The target was the thiamine biosynthesis protein ThiS from Chloroflexota.

Target sequence: MQIQVVLHAVLREKLPPQARGRAVLTLPEGAALRDVLAQLNLDRHVTCAVNGRVQRDLSTPLRDGDEVHCFRAAGGGCLSL

Starting antibody Fv, with each chain numbered sequentially: VH: QVQLQESGPGLVKPSETLSLTCTVSGFSASDASIHWVRQAPGKGLEWLGVISYGSPPEYNTPFTSRLTISVDTSKNQFSLKLSSVTAADTAVYYCARDSGLALDHWGQGTLVTVSS VL: EIVLTQSPDFQSVTPKEKVTITCRASQSVYFMLHWYQQKPDQSPKLLIKHANQLESGIPSRFSGSGSGTDFTLTINSLEAEDAATYYCQQSDRTELTFGQGTKLEIK

Predicted complex (target, then binder):
């Protein structure tokens, strides 16, 4: 399956600069949010929203074409998505 | 270069509090999750807990009443306190960095001996 | 709590031979299973993350396989420097757990 990922703020450093914080991940069927964190070397304090909804459970299943936004929630706000 | 270094007293008396620091460089403490792991002499690895800046720490269940983990981002330091120690708490203590949910970098470890 | 059980606990091996170490999880940890090498008087070193991803700088004779509950670390042609204790570790749960370790010695 293919997952669109958008990394915000300092997290963009996990990707080459030319990616501008965007990546398309190819993950096996049955993949979950944990697989996004693993593949991008994100740590467990990173907050992710799947299709505009924050998901705190790493077991949250992903589906082909899902869009995942990753950010650090510290400092009083999630980005307007 | 990513580095982690534990420091603290090598000898602690029974019933006292063990206090350690983990000083990190090559990354910001505000952008990381740090785990504490210990190893008794000749034994395996035992996970103690994890902390991320801006989130409450998580502790291994047997240690919830005795263990405090904290972070000071201005000093790029993490701290561990273990109260009411016994000889069973004699171990090498490590800090390690979480990356992709694996522990990709470890400190050298510091031996703490609990003895009268 | 997820219990990781390694096999064997100890193995004496001849250089150049293939070595296989197994790790069985009491519940599925998906691909969130990692392997560490610890040489005497050293800190653990990450070898393989996510079941089968070789960490940068680790020799290609090391490989990992498995998913769910059954995992394997393979050293394809053992070298003398590989004498160490090997640990598996899961991170699918907040409470991390390690296997009991497998000590490899050179014959």

The structures and outcomes described here were computed, and remain plausible predictions that no experiment has checked.

## Trial 1: heavy S33R

Heavy S33R, in CDR-H1, scored below the starting design, which remained the current lead. The edit replaced a small hydroxyl side chain with a long, positively charged one. Neither design could be placed reliably on the target, so no contact explained the drop.

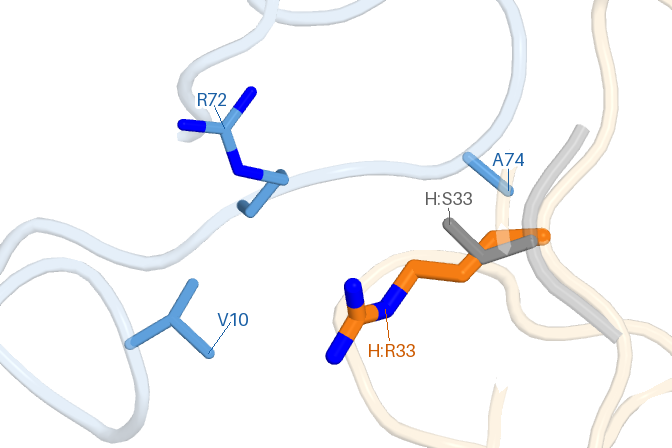
Heavy S33R with target Val10, Arg72 and Ala74, the old binder overlaid on the new pose, with the old side chain gray, the new one orange and target residues blue. These views use one predicted model apiece and draw its polar contacts as dashes; the text counts only contacts that most of the models share.

## Trial 2: heavy S33V and G100D

Heavy S33V and heavy G100D together were predicted to impair binding. The first removed a hydroxyl from CDR-H1, and the second put an acid in place of a flexible CDR-H3 glycine. The binding mode stayed uncertain, and neither edit could be blamed alone.

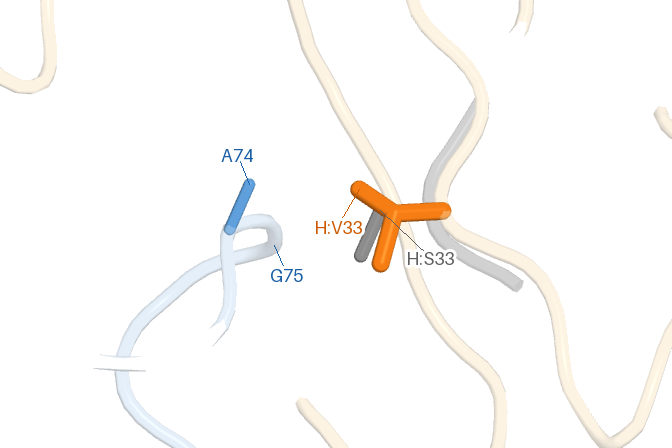
Heavy S33V with target Ala74 and Gly75, the old binder overlaid on the new pose.

## Trial 3: light H50W

Light H50W ranked lower than the current lead. Tryptophan brought a larger, more hydrophobic ring to CDR-L2, but without a dependable model of either complex, its fit could not be judged.

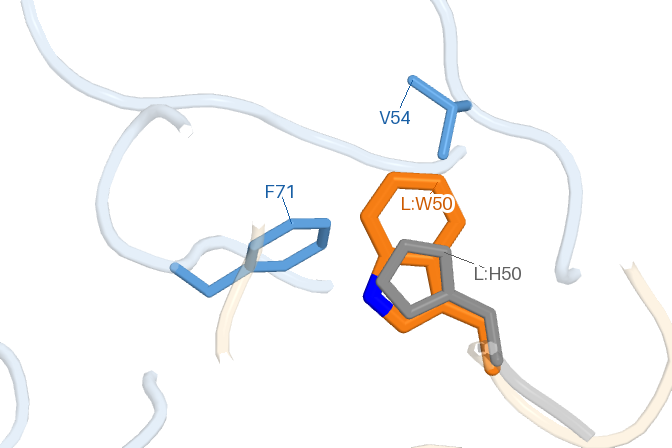
Light H50W with target Val54 and Phe71, the old binder overlaid on the new pose.

## Trial 4: light R93Y

Light R93Y gave a poorer predicted binder. Trading a positive charge in CDR-L3 for an aromatic ring left the antibody's position on the target unresolved.

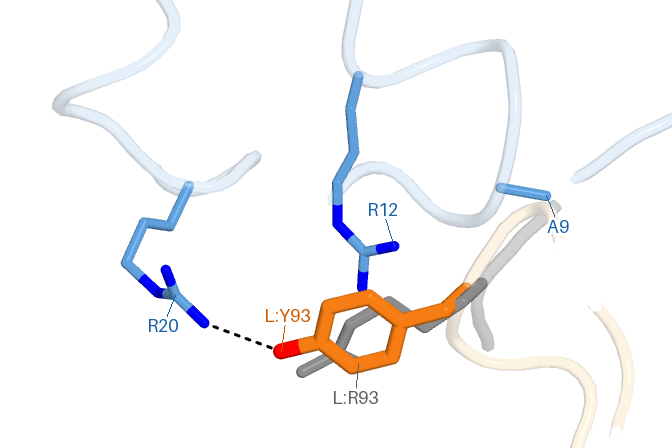
Light R93Y with target Ala9, Arg12 and Arg20, the old binder overlaid on the new pose.

## Trial 5: light M32F

With light M32F, the design was predicted to bind worse. This CDR-L1 position stayed hydrophobic, so methionine's flexibility may have mattered, although there were no trustworthy contacts to compare.

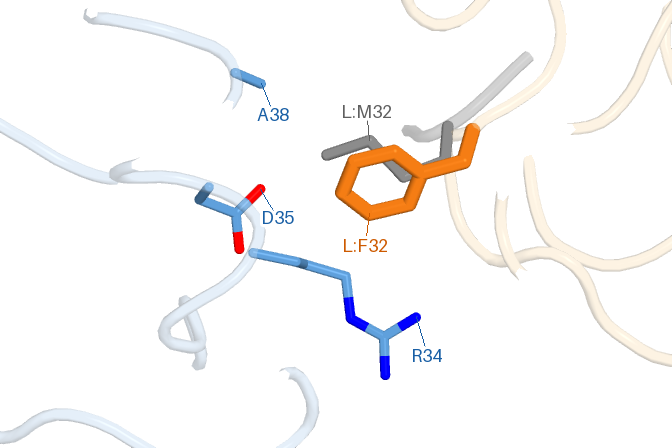
Light M32F with target Arg34, Asp35 and Ala38.

## Trial 6: heavy S99V and light T94D

The pair heavy S99V and light T94D scored below the current lead. Each CDR3 loop gave up a hydroxyl, for a branched hydrophobic group in the heavy chain and an acid in the light. No clear binding mode emerged, and the effects could not be separated.

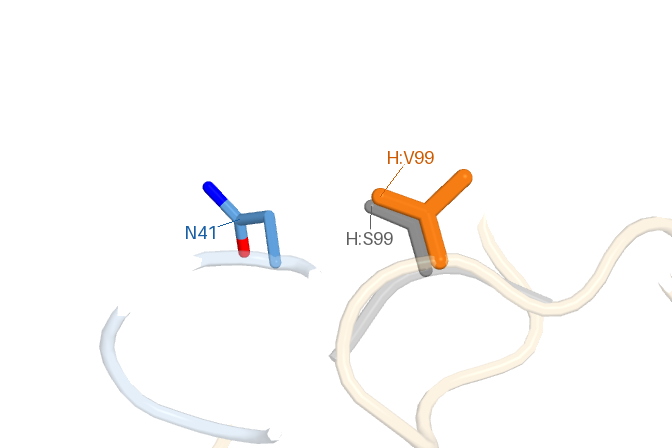
Heavy S99V with target Asn41.

## Trial 7: heavy S99N

Heavy S99N also ranked lower. Asparagine kept this CDR-H3 position polar but enlarged it. That might reflect a preference for a small residue, though the complex was too uncertain to show it.

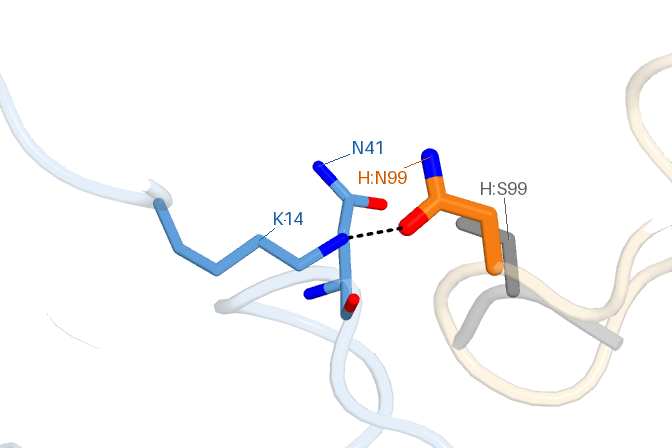
Heavy S99N with target Lys14 and Asn41.

## Trial 8: light Y30I

Light Y30I was predicted to impair binding. It exchanged an aromatic ring in CDR-L1 for a branched aliphatic group, again with no reliable interface to interpret. The starting design was still the current lead.

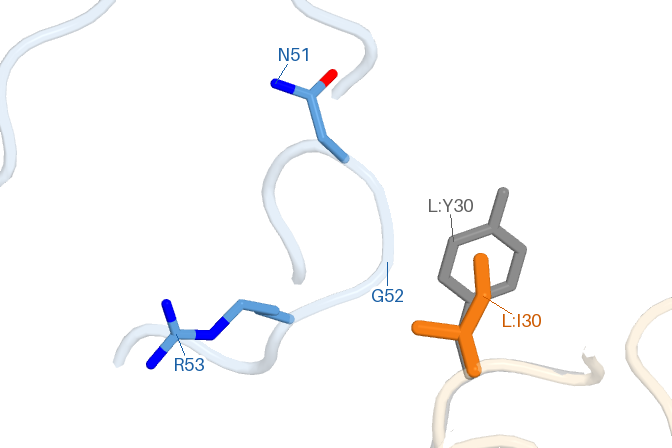
Light Y30I with target Asn51, Gly52 and Arg53, the old binder overlaid on the new pose.

## Trial 9: light F31R

Light F31R, in CDR-L1, scored far above the starting design and was carried forward. The antibody now took up a well-defined position, yet light Arg31 made no consistent contact with the target, so direct contacts did not explain the gain.

Its neighbour, light Tyr30, lay against target Arg34, in a helix that also carries the acidic Asp35. Longer-range attraction to that acid may have helped, as may the removal of a hydrophobic ring from the loop.

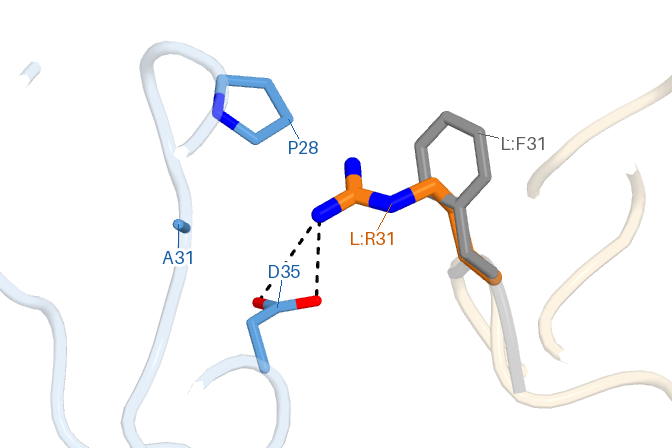
Light F31R with target Pro28, Ala31 and Asp35.

## Trial 10: light Y30D

Light Y30D was predicted to bind far worse than the current lead and was dropped. Light Tyr30 had rested against target Arg34, whereas with aspartate the defined binding mode disappeared. An acid might seem a natural partner for arginine, but arginine also stacks well against flat rings, and the short aspartate probably could not replace that surface.

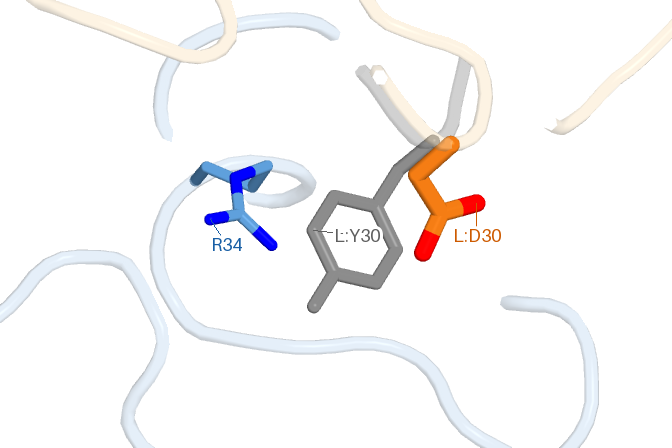
Light Y30D with target Arg34, the variant overlaid on the earlier design's pose.

## Trial 11: heavy A32K

Heavy A32K ranked far lower and was not kept. Heavy Ala32, in CDR-H1, had only grazed target Asp43 and Arg72, and the lysine variant could not be placed with confidence. Crowding or repulsion from target Arg72 may have outweighed any attraction to Asp43. A faint contact need not mean there is room to grow.

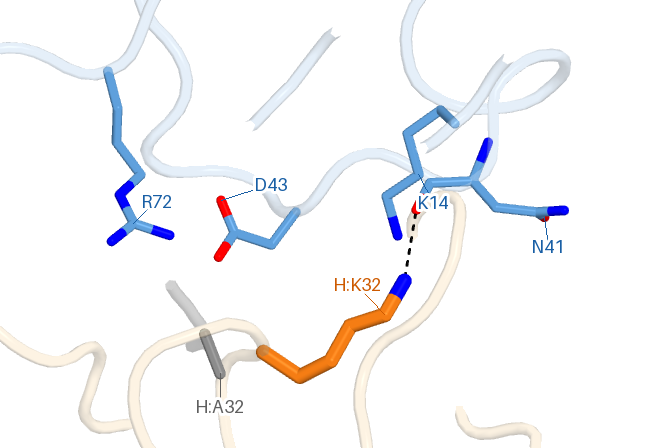
Heavy A32K with target Lys14, Asn41, Asp43 and Arg72.

## Trial 12: heavy V50Q and S52Q

Heavy V50Q and heavy S52Q, both in CDR-H2, produced a far poorer predicted binder and were discarded. Heavy Val50 had nestled against target Arg44 and His45, which Gln50 only brushed. Heavy Ser52 had hydrogen-bonded to target His45, whereas Gln52 touched His45 and Arg72 without that bond.

The changes spread. Heavy Ser33 lost its hydrogen bond to target Asp43, while target Arg44 lost its packing with heavy His35 and its salt bridge with heavy Asp98. Heavy Asp31 also came near the like-charged target Glu13. New contacts, from heavy Leu101 to target Asp43 and from the light Ser91 backbone to target Arg44, apparently did not compensate. One or both longer side chains probably disturbed a close fit.

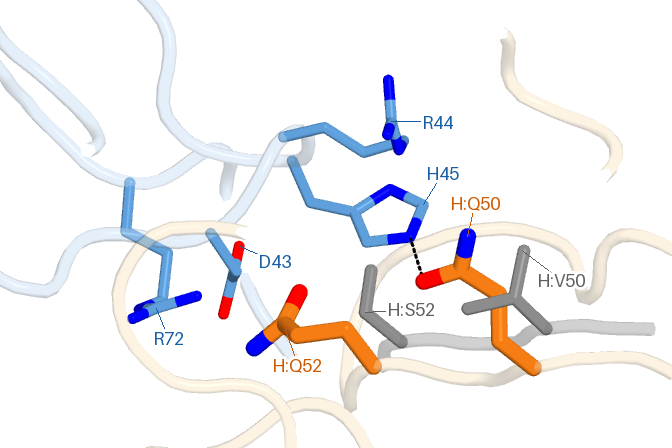
Heavy V50Q and S52Q with target Asp43, Arg44, His45 and Arg72.

## Trial 13: heavy V50F

Heavy V50F scored far below the current lead, which stayed unchanged. Valine's contacts with target Arg44 and His45 gave way to an undefined binding mode. Since phenylalanine is also hydrophobic, size or shape was the likely problem, consistent with the poor showing of the glutamine pair.

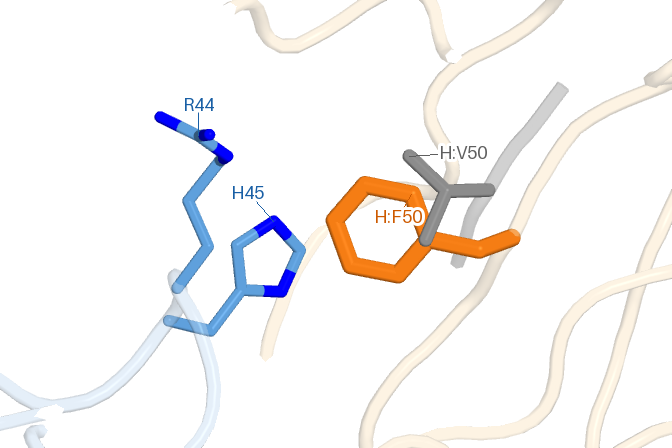
Heavy V50F with target Arg44 and His45.

## Trial 14: heavy D31S and light Y30H

Heavy D31S and light Y30H together were predicted to improve binding, and both joined the current lead. In CDR-H1, heavy Asp31 had touched target Val10 and made a backbone hydrogen bond to target Arg72. Serine kept that bond and leaned on Arg72 instead of Val10, suggesting that the negative charge was dispensable.

Light His30 lay against target Arg34, as tyrosine had. Unlike isoleucine and aspartate, it preserved a flat ring there. Which edit supplied the gain remained unknown.

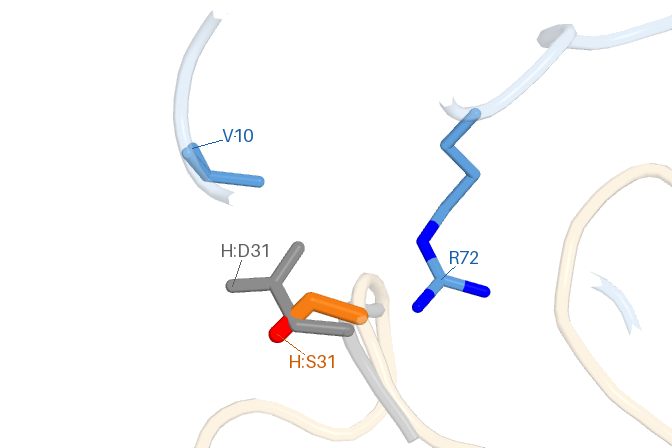
Heavy D31S with target Val10 and Arg72.

## Trial 15: heavy H35F

Heavy H35F, in CDR-H1, ranked higher than the current lead and was kept. Histidine had both touched and hydrogen-bonded to target Arg44, and phenylalanine retained only the packing. Meanwhile, heavy Asp98 exchanged its packing against that arginine for a hydrogen bond to the arginine's backbone, and light Ser91 gained a backbone hydrogen bond to the same residue. The nonpolar ring may have settled target Arg44 where other partners could satisfy it.

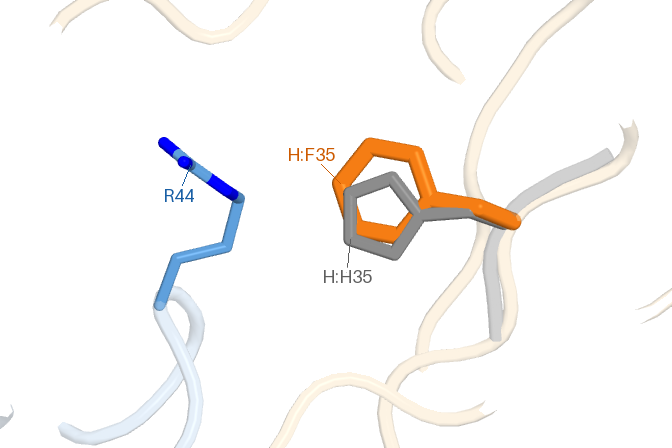
Heavy H35F with target Arg44.

## The resulting design

The best design overall carried heavy D31S and H35F with light Y30H and F31R. It ranked far above the start and had a confidently modelled interface.

Its sequence: VH: QVQLQESGPGLVKPSETLSLTCTVSGFSASSASIFWVRQAPGKGLEWLGVISYGSPPEYNTPFTSRLTISVDTSKNQFSLKLSSVTAADTAVYYCARDSGLALDHWGQGTLVTVSS VL: EIVLTQSPDFQSVTPKEKVTITCRASQSVHRMLHWYQQKPDQSPKLLIKHANQLESGIPSRFSGSGSGTDFTLTINSLEAEDAATYYCQQSDRTELTFGQGTKLEIK

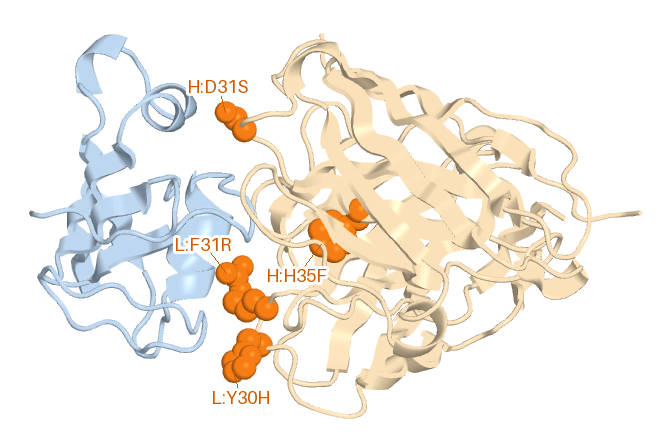
The whole final complex, with the target pale blue, the binder pale orange and side chains that differ from the start as orange spheres.

## What the predictions favored

The predictions favored a close fit around the target loop from Asn41 to His45, built largely from small residues. Heavy Ser33 hydrogen-bonded to target Asp43 and His45, heavy Val50 and Ser52 lay against His45, and heavy Gly100 bonded backbone to backbone with target Leu42. Target Arg44 was held by hydrophobic packing from heavy Phe35 and Leu101, with hydrogen bonds from heavy Asp98 and light Ser91. Further hydrogen bonds linked light Lys49 to target Asn41, and heavy Ser31 and Ser52 to target Arg72.

Along the target helix, Arg34 was best matched by a ring at light position 30 and a salt bridge from light Asp92. Heavy Leu101 covered target Leu37, while light Met32 and His50 met target Ala38. Arginine was strongly preferred to phenylalanine at light position 31, despite lacking a steady partner.

The predictions argued most clearly against lysine at heavy position 32, added bulk at heavy position 50, and aspartate at light position 30. Larger residues at heavy positions 33 and 99 and light positions 32 and 50 were also disfavored, although those were tried only before a binding mode was defined.